How does a binder grip a surface where small nonpolar patches lie among charged side chains? That is the problem posed by this site, a stretch of helix and loop on a DUF4325 domain-containing protein from Pseudomonadota. The binder is a nanobody. All structures and binding changes here are computer predictions, not laboratory measurements.

Target sequence: MKQSVVNVARDFSRYPAGRYLEDGPASGQAFRDKFLLPSLKEAKGLTIELDGTRGYGSSFLEEAFGGAVREGFAPATVTQTFTLISEDNSLVAEIHDYINHGSDPE

Starting nanobody: EVQLVESGGGLVQPGGSLTLSCAASGFTFGIYSMAWYRQAPGKKRELVAGIIGESFPLYMDSVKGRFTISRDNAKNSVYLQMNSLRAEDTAVYYCAAADLDSAEWDYWGQGTLVTVSS

In silico complex, binder last:
Amino acid sequence: MKQSVVNVARDFSRYPAGRYLEDGPASGQAFRDKFLLPSLKEAKGLTIELDGTRGYGSSFLEEAFGGAVREGFAPATVTQTFTLISEDNSLVAEIHDYINHGSDPE
Amino acid sequence: EVQLVESGGGLVQPGGSLTLSCAASGFTFGIYSMAWYRQAPGKKRELVAGIIGESFPLYMDSVKGRFTISRDNAKNSVYLQMNSLRAEDTAVYYCAAADLDSAEWDYWGQGTLVTVSS
């Protein structure tokens, strides 16, 4: 099967921000539910192109990727499913950190 | 100038159904996302449902399985089909919109009242 590609800036928002849908339509919850959960539920890989936005808020990233773990998927499964493409290595590392800490109780 | 005009509110018995409409005009840039909020007397305004991008619906748990959000891009309209209505659904219902680059729901209608009463 071909791995699907999502470009965040093109396919979702040039200005991803906020944690929940009530914060706005470009929130981490909205991105997680629209693009991440379907791939996890179908066990199909997804390439995520991260560059081209006006940046990422920590609440957005944590809810999208850490929130995927809270939806019941092991961190290893989440990491394996999503191929993160960015010229910013610290962004990719930050996302992996949110995945690995998604079920932390705080 | 962006305008959102809700319609379709009214009095309905518990267990009944109602369809709300929101007609949008004046968008100068692609507005991708629409939402319905409601506000009951003495309560905070709360999200009911949203439609993200062209056709991706999301629902709050309290309305899942009873309400359906949809849009008709040819008519610049969004709809909320409300089934199995309960007294707790009584509220003023507001349509909201945001363009692609917005972090918040920027545009709001005036609201339409839904009363669910025996």
């Amino acid at each position: 099967m071909k791995q699907s590609v999502v470009n965040v800036a093109r396919d979702f928002s040039r200005y991803p921000a906020g944690r929940y849908l009530e914060d706005g339509p470009a929130s981490g919850q909205a991105f997680r539910d629209k693009f991440l959960l379907p791939s996890l539920k179908e066990a199909k890989g997804l390439t995520i192109e991260l560059d081209g936005t006006r940046g990422y808020g920590s609440s957005f990233l944590e809810e999208a990727f850490g929130g995927a773990v809270r939806e019941g998927f092991a961190p290893a499964t989440v990491t394996q499913t999503f191929t993160l493409i960015s010229e910013d290595n610290s962004l990719v590392a930050e996302i992996h950190d949110y995945i690995n800490h998604g079920s932390d109780p705080e | 100038e962006v305008q959102l005009v809700e319609s379709g509110g009214g009095l309905v018995q518990p267990g009944g159904s109602l369809t709300l409409s929101c007609a949008a005009s004046g968008f100068t840039f692609g507005i991708y996302s629409m939402a319905w909020y409601r506000q009951a007397p003495g309560k905070k305004r709360e999200l009911v449902a949203g439609i993200i991008g062209e056709s991706f619906p999301l629902y709050m748990d309290s309305v899942k399985g009873r309400f359906t959000i949809s849009r008709d891009n040819a008519k610049n309209s969004v709809y909320l089909q409300m089934n199995s209505l309960r007294a707790e659904d009584t509220a003023v219902y507001y349509c909201a919109a945001a363009d692609l680059d917005s972090a918040e729901w920027d545009y709001w209608g005036q609201g339409t009242l839904v009363t669910v009463s025996s």

Numbering runs sequentially along each chain, without an antibody scheme. At the start, the nanobody's CDR loops surround target Leu21 and Pro25, with CDR2 reaching target Asp33 and Lys34, and CDR3 reaching target Arg14. In the framework, Leu47 rests on target Leu21 and Glu22, and Tyr37 hydrogen-bonds to that glutamate's backbone. Each design mutates the current lead, the best nanobody so far.

What do A103W and E104R do in CDR3, where Ala103 rests on target Tyr15 and Glu104 grazes target Asp23, Gly24 and Pro25?

Result: Predicted binding is about the same, so the starting nanobody remains the current lead. Trp103 adds contact with target Ala17 to no evident benefit, and Arg104 stays peripheral.

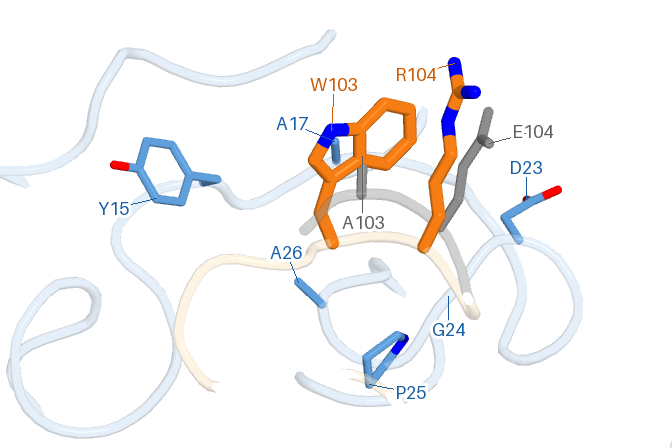
A103W and E104R near target Tyr15, Ala17 and Asp23, with old side chains gray, new ones orange and target residues blue. The close-ups each come from a single predicted structure, whose polar contacts are dashed; the discussion ignores those that don't recur across predictions.

What about F56Y, L58W and W105D? In CDR2, Phe56 lies against target Asp33 and Lys34, and Leu58 against target Leu21, Ala30 and Asp33. CDR3's Trp105 covers target Leu21, Gly24 and Pro25 and hydrogen-bonds to the leucine's backbone.

Result: This is a far poorer predicted binder, with no reliable bound arrangement. Replacing a broad ring with a small charge plausibly hurts, though the mutations cannot be separated.

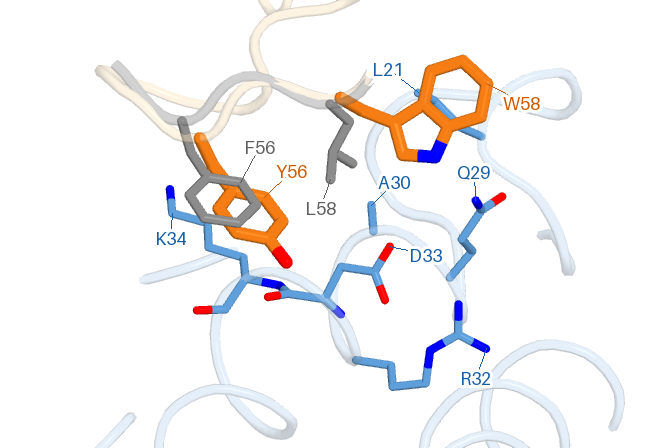
L58W and F56Y overlaid on the earlier pose, near target Leu21, Asp33 and Lys34.

How does CDR2 take G50Y, F56I and L58G? Gly50 skims target Leu21, while Phe56 and Leu58 together span target Leu21, Ala30, Asp33 and Lys34.

Result: The predicted loss is large, and the nanobody's placement is uncertain. Tyrosine may crowd position 50 while glycine leaves a gap at 58.

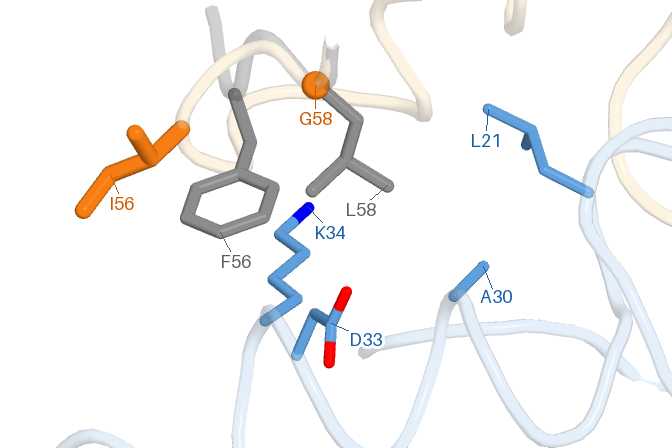
L58G and F56I overlaid on the earlier pose, near target Leu21, Ala30 and Lys34.

What follows from I52R and D101P? CDR2's Ile52 touches target Leu21 and Pro25, and CDR3's Asp101 forms a salt bridge with target Arg14.

Result: The design ranks far worse and yields no trustworthy contacts. Putting a charge on a nonpolar patch and removing an ion pair could each be costly.

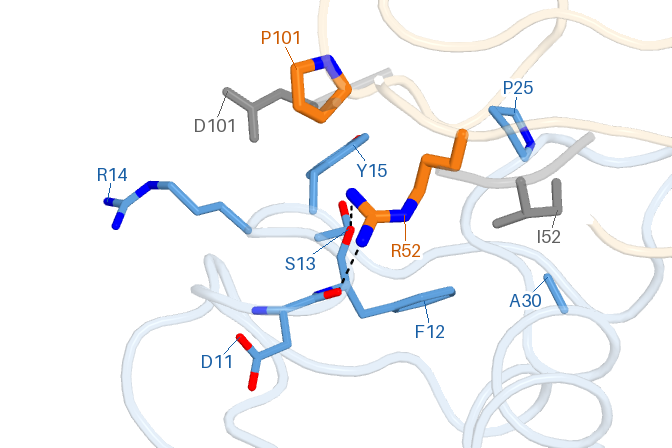
I52R and D101P with target Arg14 and Pro25.

Does S33N matter in CDR1, where Ser33 sits against target Pro25?

Result: The ranking hardly moves, and the mutation is not kept. Asn33 touches the same proline, suggesting that either small polar residue fits.

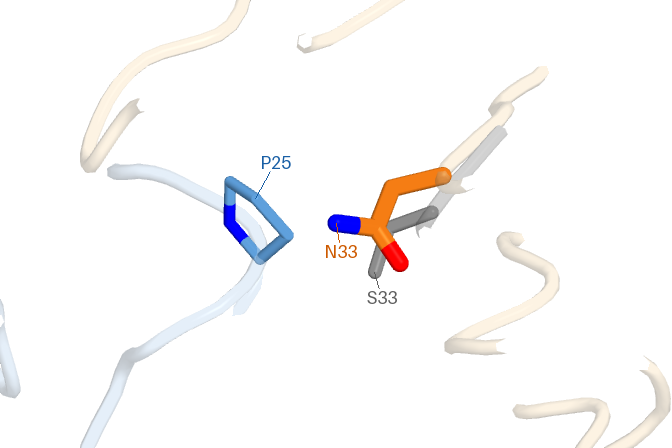
S33N beside target Pro25.

What does L58M do on its own, given that Leu58 meets target Leu21, Ala30 and Asp33?

Result: It is predicted to bind far better and becomes the current lead. Met58 keeps those partners and also reaches target Gln29. Its longer, unbranched side chain probably follows the helix surface more closely while remaining nonpolar.

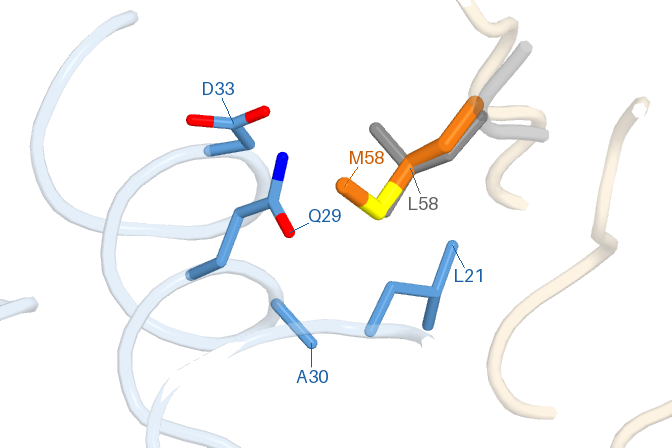
L58M among target Leu21, Gln29, Ala30 and Asp33.

How do M58Q, A103P and E104K fare? Met58 spans target Leu21, Gln29, Ala30 and Asp33, while Ala103 and Glu104 now only brush the target, both near its Asp23.

Result: They bring a large predicted loss, with no dependable placement. Glutamine has roughly methionine's reach but a polar tip, and proline may distort CDR3.

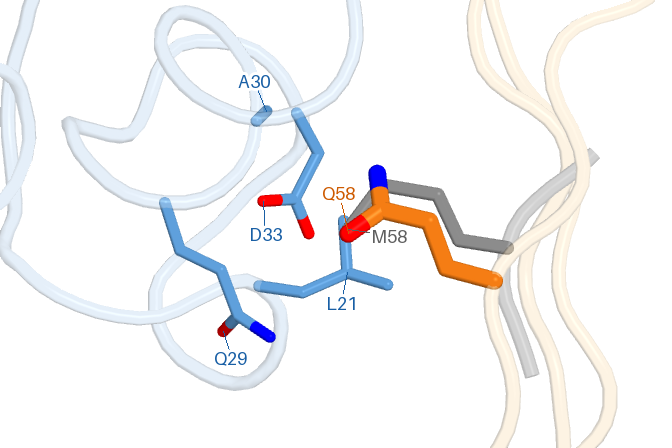
M58Q with target Leu21, Gln29, Ala30 and Asp33.

What happens with S33G, F56T and S102D? Ser33 contacts target Pro25, Phe56 contacts target Asp33 and Lys34, and CDR3's Ser102 skims target Pro25 and Ala26.

Result: The design ranks far worse, and its position on the target is unresolved. Smaller residues at binder positions 33 and 56 may give up useful packing.

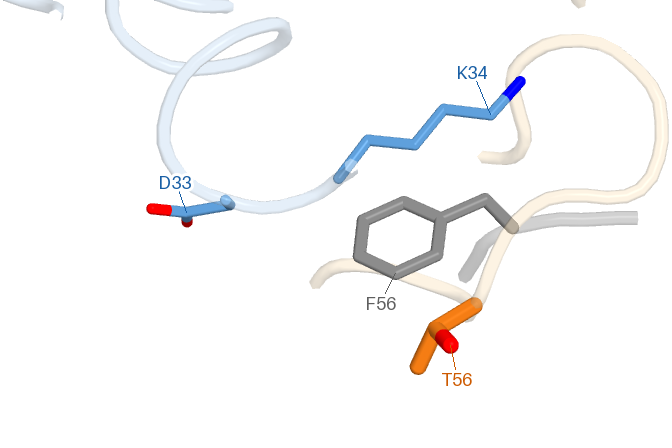
F56T overlaid on the earlier pose, beside target Asp33 and Lys34.

And L100K with A103V in CDR3? Leu100 has no lasting target contact, and Ala103 only grazes the surface, including target Tyr15 and Ala17.

Result: This better predicted binder becomes the current lead, carrying both mutations forward. Val103 settles against target Tyr15 and Ala17, while Lys100 finds no regular partner. Valine's added bulk is a plausible cause, but it is not tested alone.

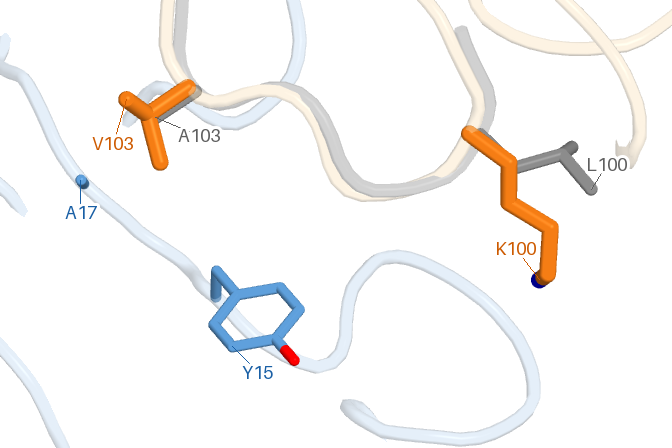
A103V and L100K with target Tyr15 and Ala17.

What comes of F56R, S102Y and W105E? Phe56 rests on target Asp33 and Lys34, Ser102 brushes target Pro25 and Ala26, and Trp105 covers target Leu21, Gly24 and Pro25.

Result: Predicted binding is far worse, and no convincing complex emerges. Glutamate offers neither tryptophan's flat surface nor its hydrogen-bond donor, which may be part of the reason.

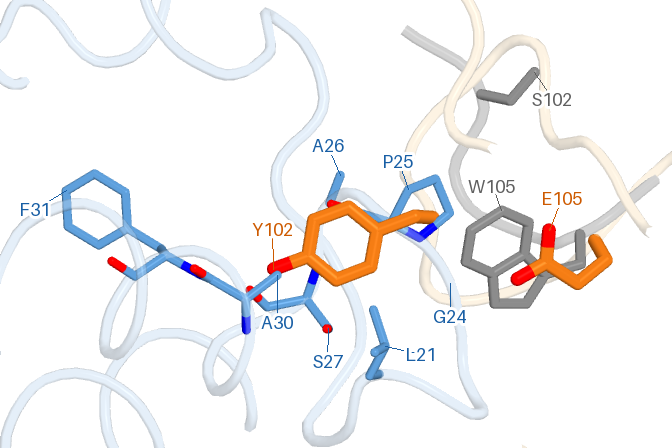
W105E and S102Y overlaid on the earlier pose, near target Leu21, Pro25 and Ala26.

Where do I52W, F56K and D101Q lead? Ile52 meets target Leu21 and Pro25, Phe56 meets target Asp33 and Lys34, and Asp101 pairs with target Arg14 and touches target Tyr15.

Result: The design ranks far worse, without a credible binding geometry. Crowding at 52, the missing ring at 56 and the lost charge at 101 are all possible causes.

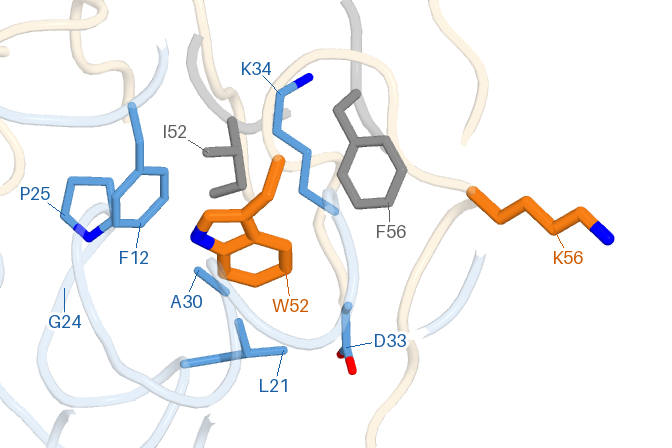
I52W and F56K with target Leu21, Pro25, Asp33 and Lys34.

What about I52F, F56N and A98G? Ile52 and CDR3's Ala98 both touch target Pro25, while Phe56 lies along target Asp33 and Lys34.

Result: A large predicted loss follows, and the contacts are too uncertain to read. The fit around the proline may suffer, and asparagine offers little nonpolar surface.

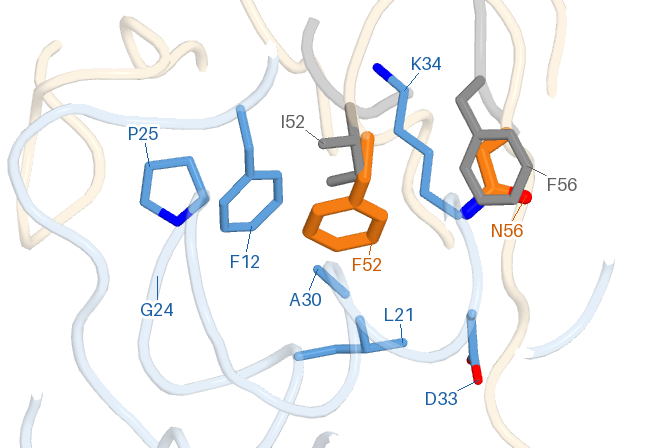
I52F and F56N near target Pro25, Asp33 and Lys34.

How do I52D, F56L and S102G compare with the current lead? Ile52 covers target Leu21 and Pro25, Phe56 touches target Asp33 and Lys34, and Ser102 grazes target Pro25 and Ala26.

Result: They make a far poorer predicted binder with no settled placement. Burying aspartate against leucine and proline would probably strip away its water without compensation.

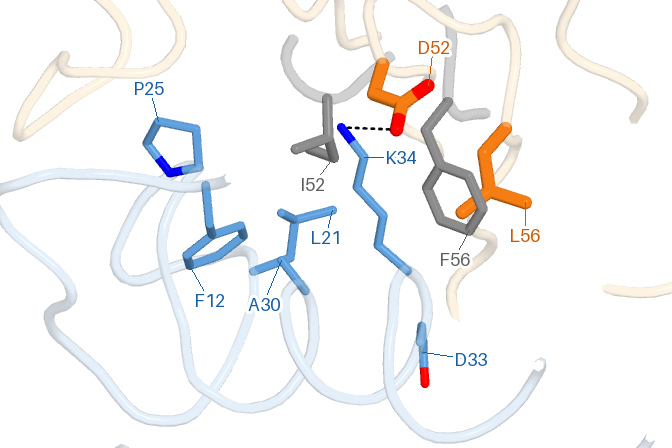
I52D and F56L with target Leu21, Pro25, Asp33 and Lys34.

What if I52D comes with F56Q, again replacing the residues against target Leu21, Pro25, Asp33 and Lys34?

Result: This too ranks far worse and cannot be placed reliably. Both side chains turn polar, which likely undermines CDR2's packing.

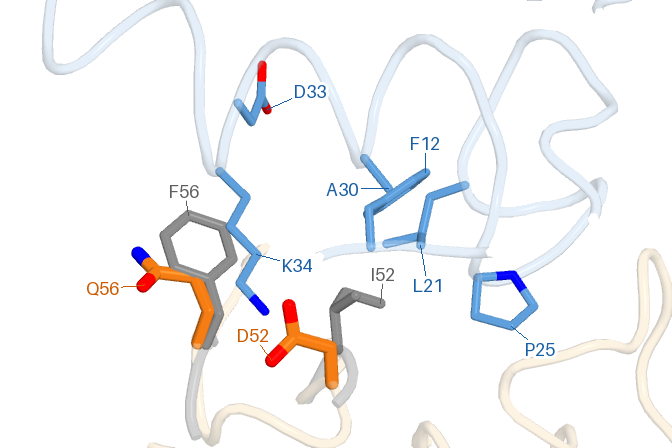
I52D and F56Q overlaid on the earlier pose, near target Leu21, Pro25 and Lys34.

What does F56D do alone, replacing the ring that lies on target Asp33 and Lys34?

Result: The design is predicted to bind far worse. Asp56 holds no stable contact, Met58 leaves target Gln29 and Ala30, and binder Ser33 leaves target Pro25. Binder Tyr32, Ile52 and Ser55 engage target Lys34 instead. The ring probably packs on the carbon portions of the charged target residues, a role aspartate cannot fill despite the nearby lysine.

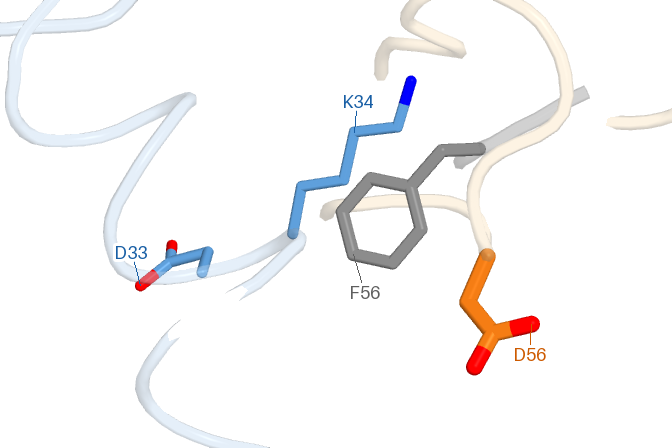
F56D beside target Asp33 and Lys34.

What is the effect of S33N, S102A and E104K? Ser33 rests on target Pro25, while Ser102 and Glu104 skim the target between its Asp23 and Ala26.

Result: They give a predicted gain, and all three enter the current lead. Their contacts are unchanged and do not explain it. Lysine might suit target Asp23 better than glutamate does, but the earlier design with arginine here showed no gain.

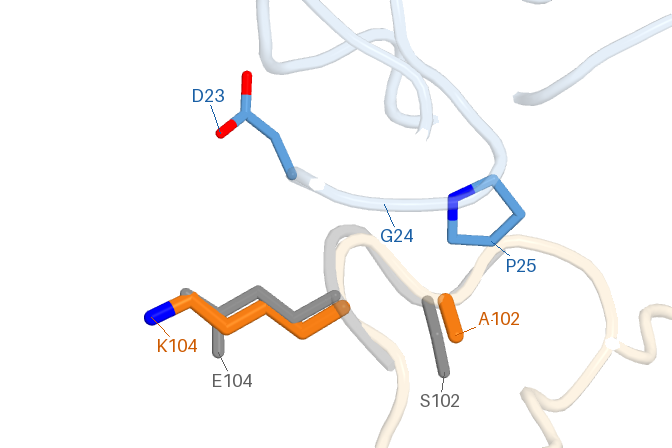
E104K and S102A near target Asp23, Gly24 and Pro25.

How do F56H and D101Y fare? Phe56 contacts target Asp33 and Lys34. Asp101 touches target Tyr15 and holds target Arg14 by a salt bridge and a hydrogen bond to its backbone.

Result: The pair ranks far worse. His56 keeps both partners and hydrogen-bonds to their backbones, but Tyr101 merely brushes target Tyr15. Losing the arginine is a likely cost, though the more polar ring at 56 may contribute.

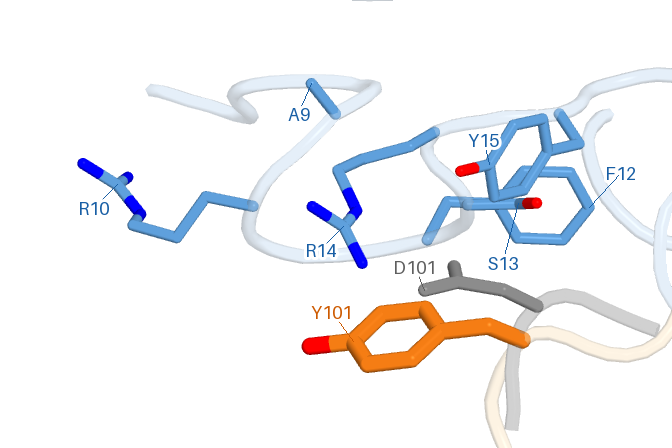
D101Y with target Arg14 and Tyr15.

What does M58F change, where Met58 touches target Leu21, Gln29, Ala30 and Asp33?

Result: It is a poorer predicted binder. Phe58 retains only target Leu21, while binder Tyr37 and Trp105 lose their packing against target Glu22 and Leu21, respectively. The rigid ring seems to shift the interface where methionine can bend to fit.

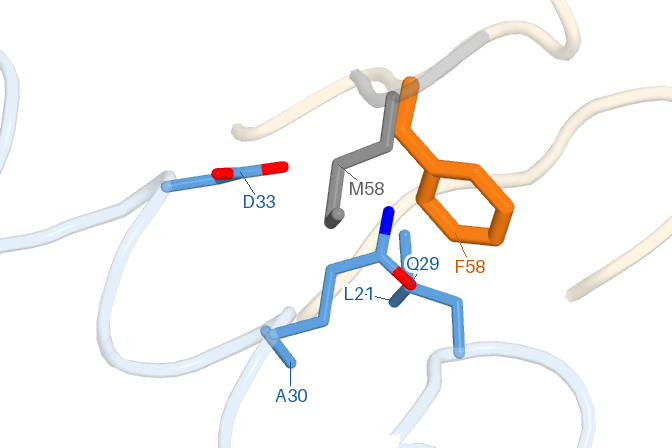
M58F among target Leu21, Gln29, Ala30 and Asp33.

What about F56T, D101G and V103L? Phe56 meets target Asp33 and Lys34, Asp101 meets target Arg14 and Tyr15, and Val103 now rests on target Ala17.

Result: The predicted loss is large. Thr56 has no consistent partner, Gly101 makes a backbone hydrogen bond to target Ser13, and Leu103 touches target Tyr15. Binder Tyr32 and Ser55 pick up target Lys34, and target Ala30 passes from Met58 to Ile52. These contacts apparently cannot replace the ring and the salt bridge.

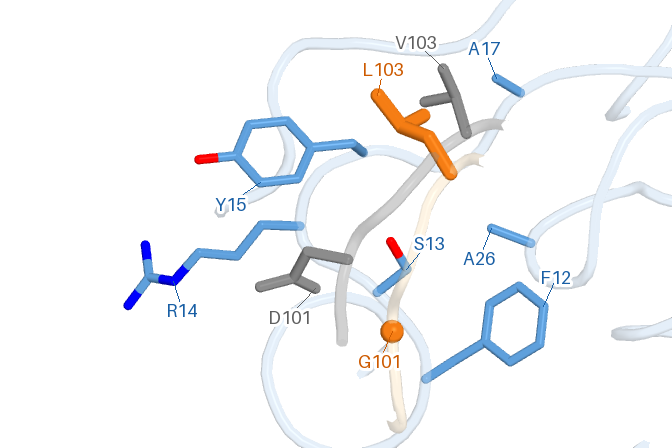
V103L and D101G with target Ser13, Arg14, Tyr15 and Ala17.

Which design is best overall? It is the one carrying S33N, L58M, L100K, S102A, A103V and E104K, which is predicted to bind far better than the start, through a confidently modelled interface.

Final nanobody: EVQLVESGGGLVQPGGSLTLSCAASGFTFGIYNMAWYRQAPGKKRELVAGIIGESFPMYMDSVKGRFTISRDNAKNSVYLQMNSLRAEDTAVYYCAAADKDAVKWDYWGQGTLVTVSS

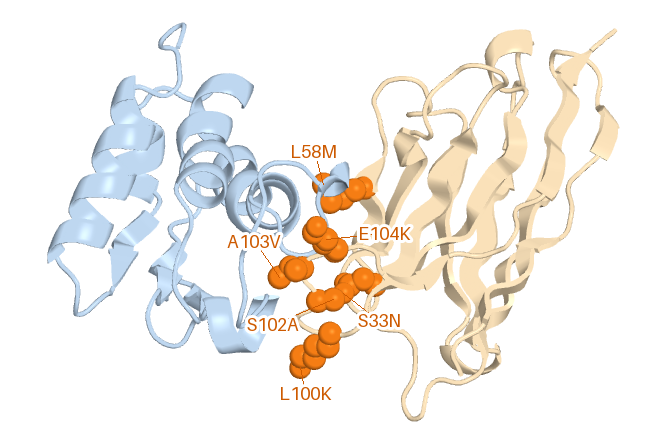
The whole final complex, with the target pale blue, the binder pale orange and side chains that differ from the start as orange spheres.

What does this target want from a binder? The predictions most clearly favor flexible, nonpolar methionine at 58, reaching from target Leu21 to Gln29, Ala30 and Asp33, and phenylalanine at 56 against target Asp33 and Lys34. They also favor keeping Ile52 and Trp105 over target Leu21 and Pro25, and acidic Asp101 opposite target Arg14, although that evidence comes from combined mutations. Small residues at binder positions 33 and 98 flank the proline, valine suits 103, and framework Tyr37 and Leu47, never varied, hold target Glu22. The lightly engaged positions 100, 102 and 104 allow some change.

The predictions argue against aspartate at 56 and phenylalanine at 58, and every design that replaces Phe56 ranks far worse. With less certainty, they also discourage charges at 52 or 105 and giving up the salt bridge at 101.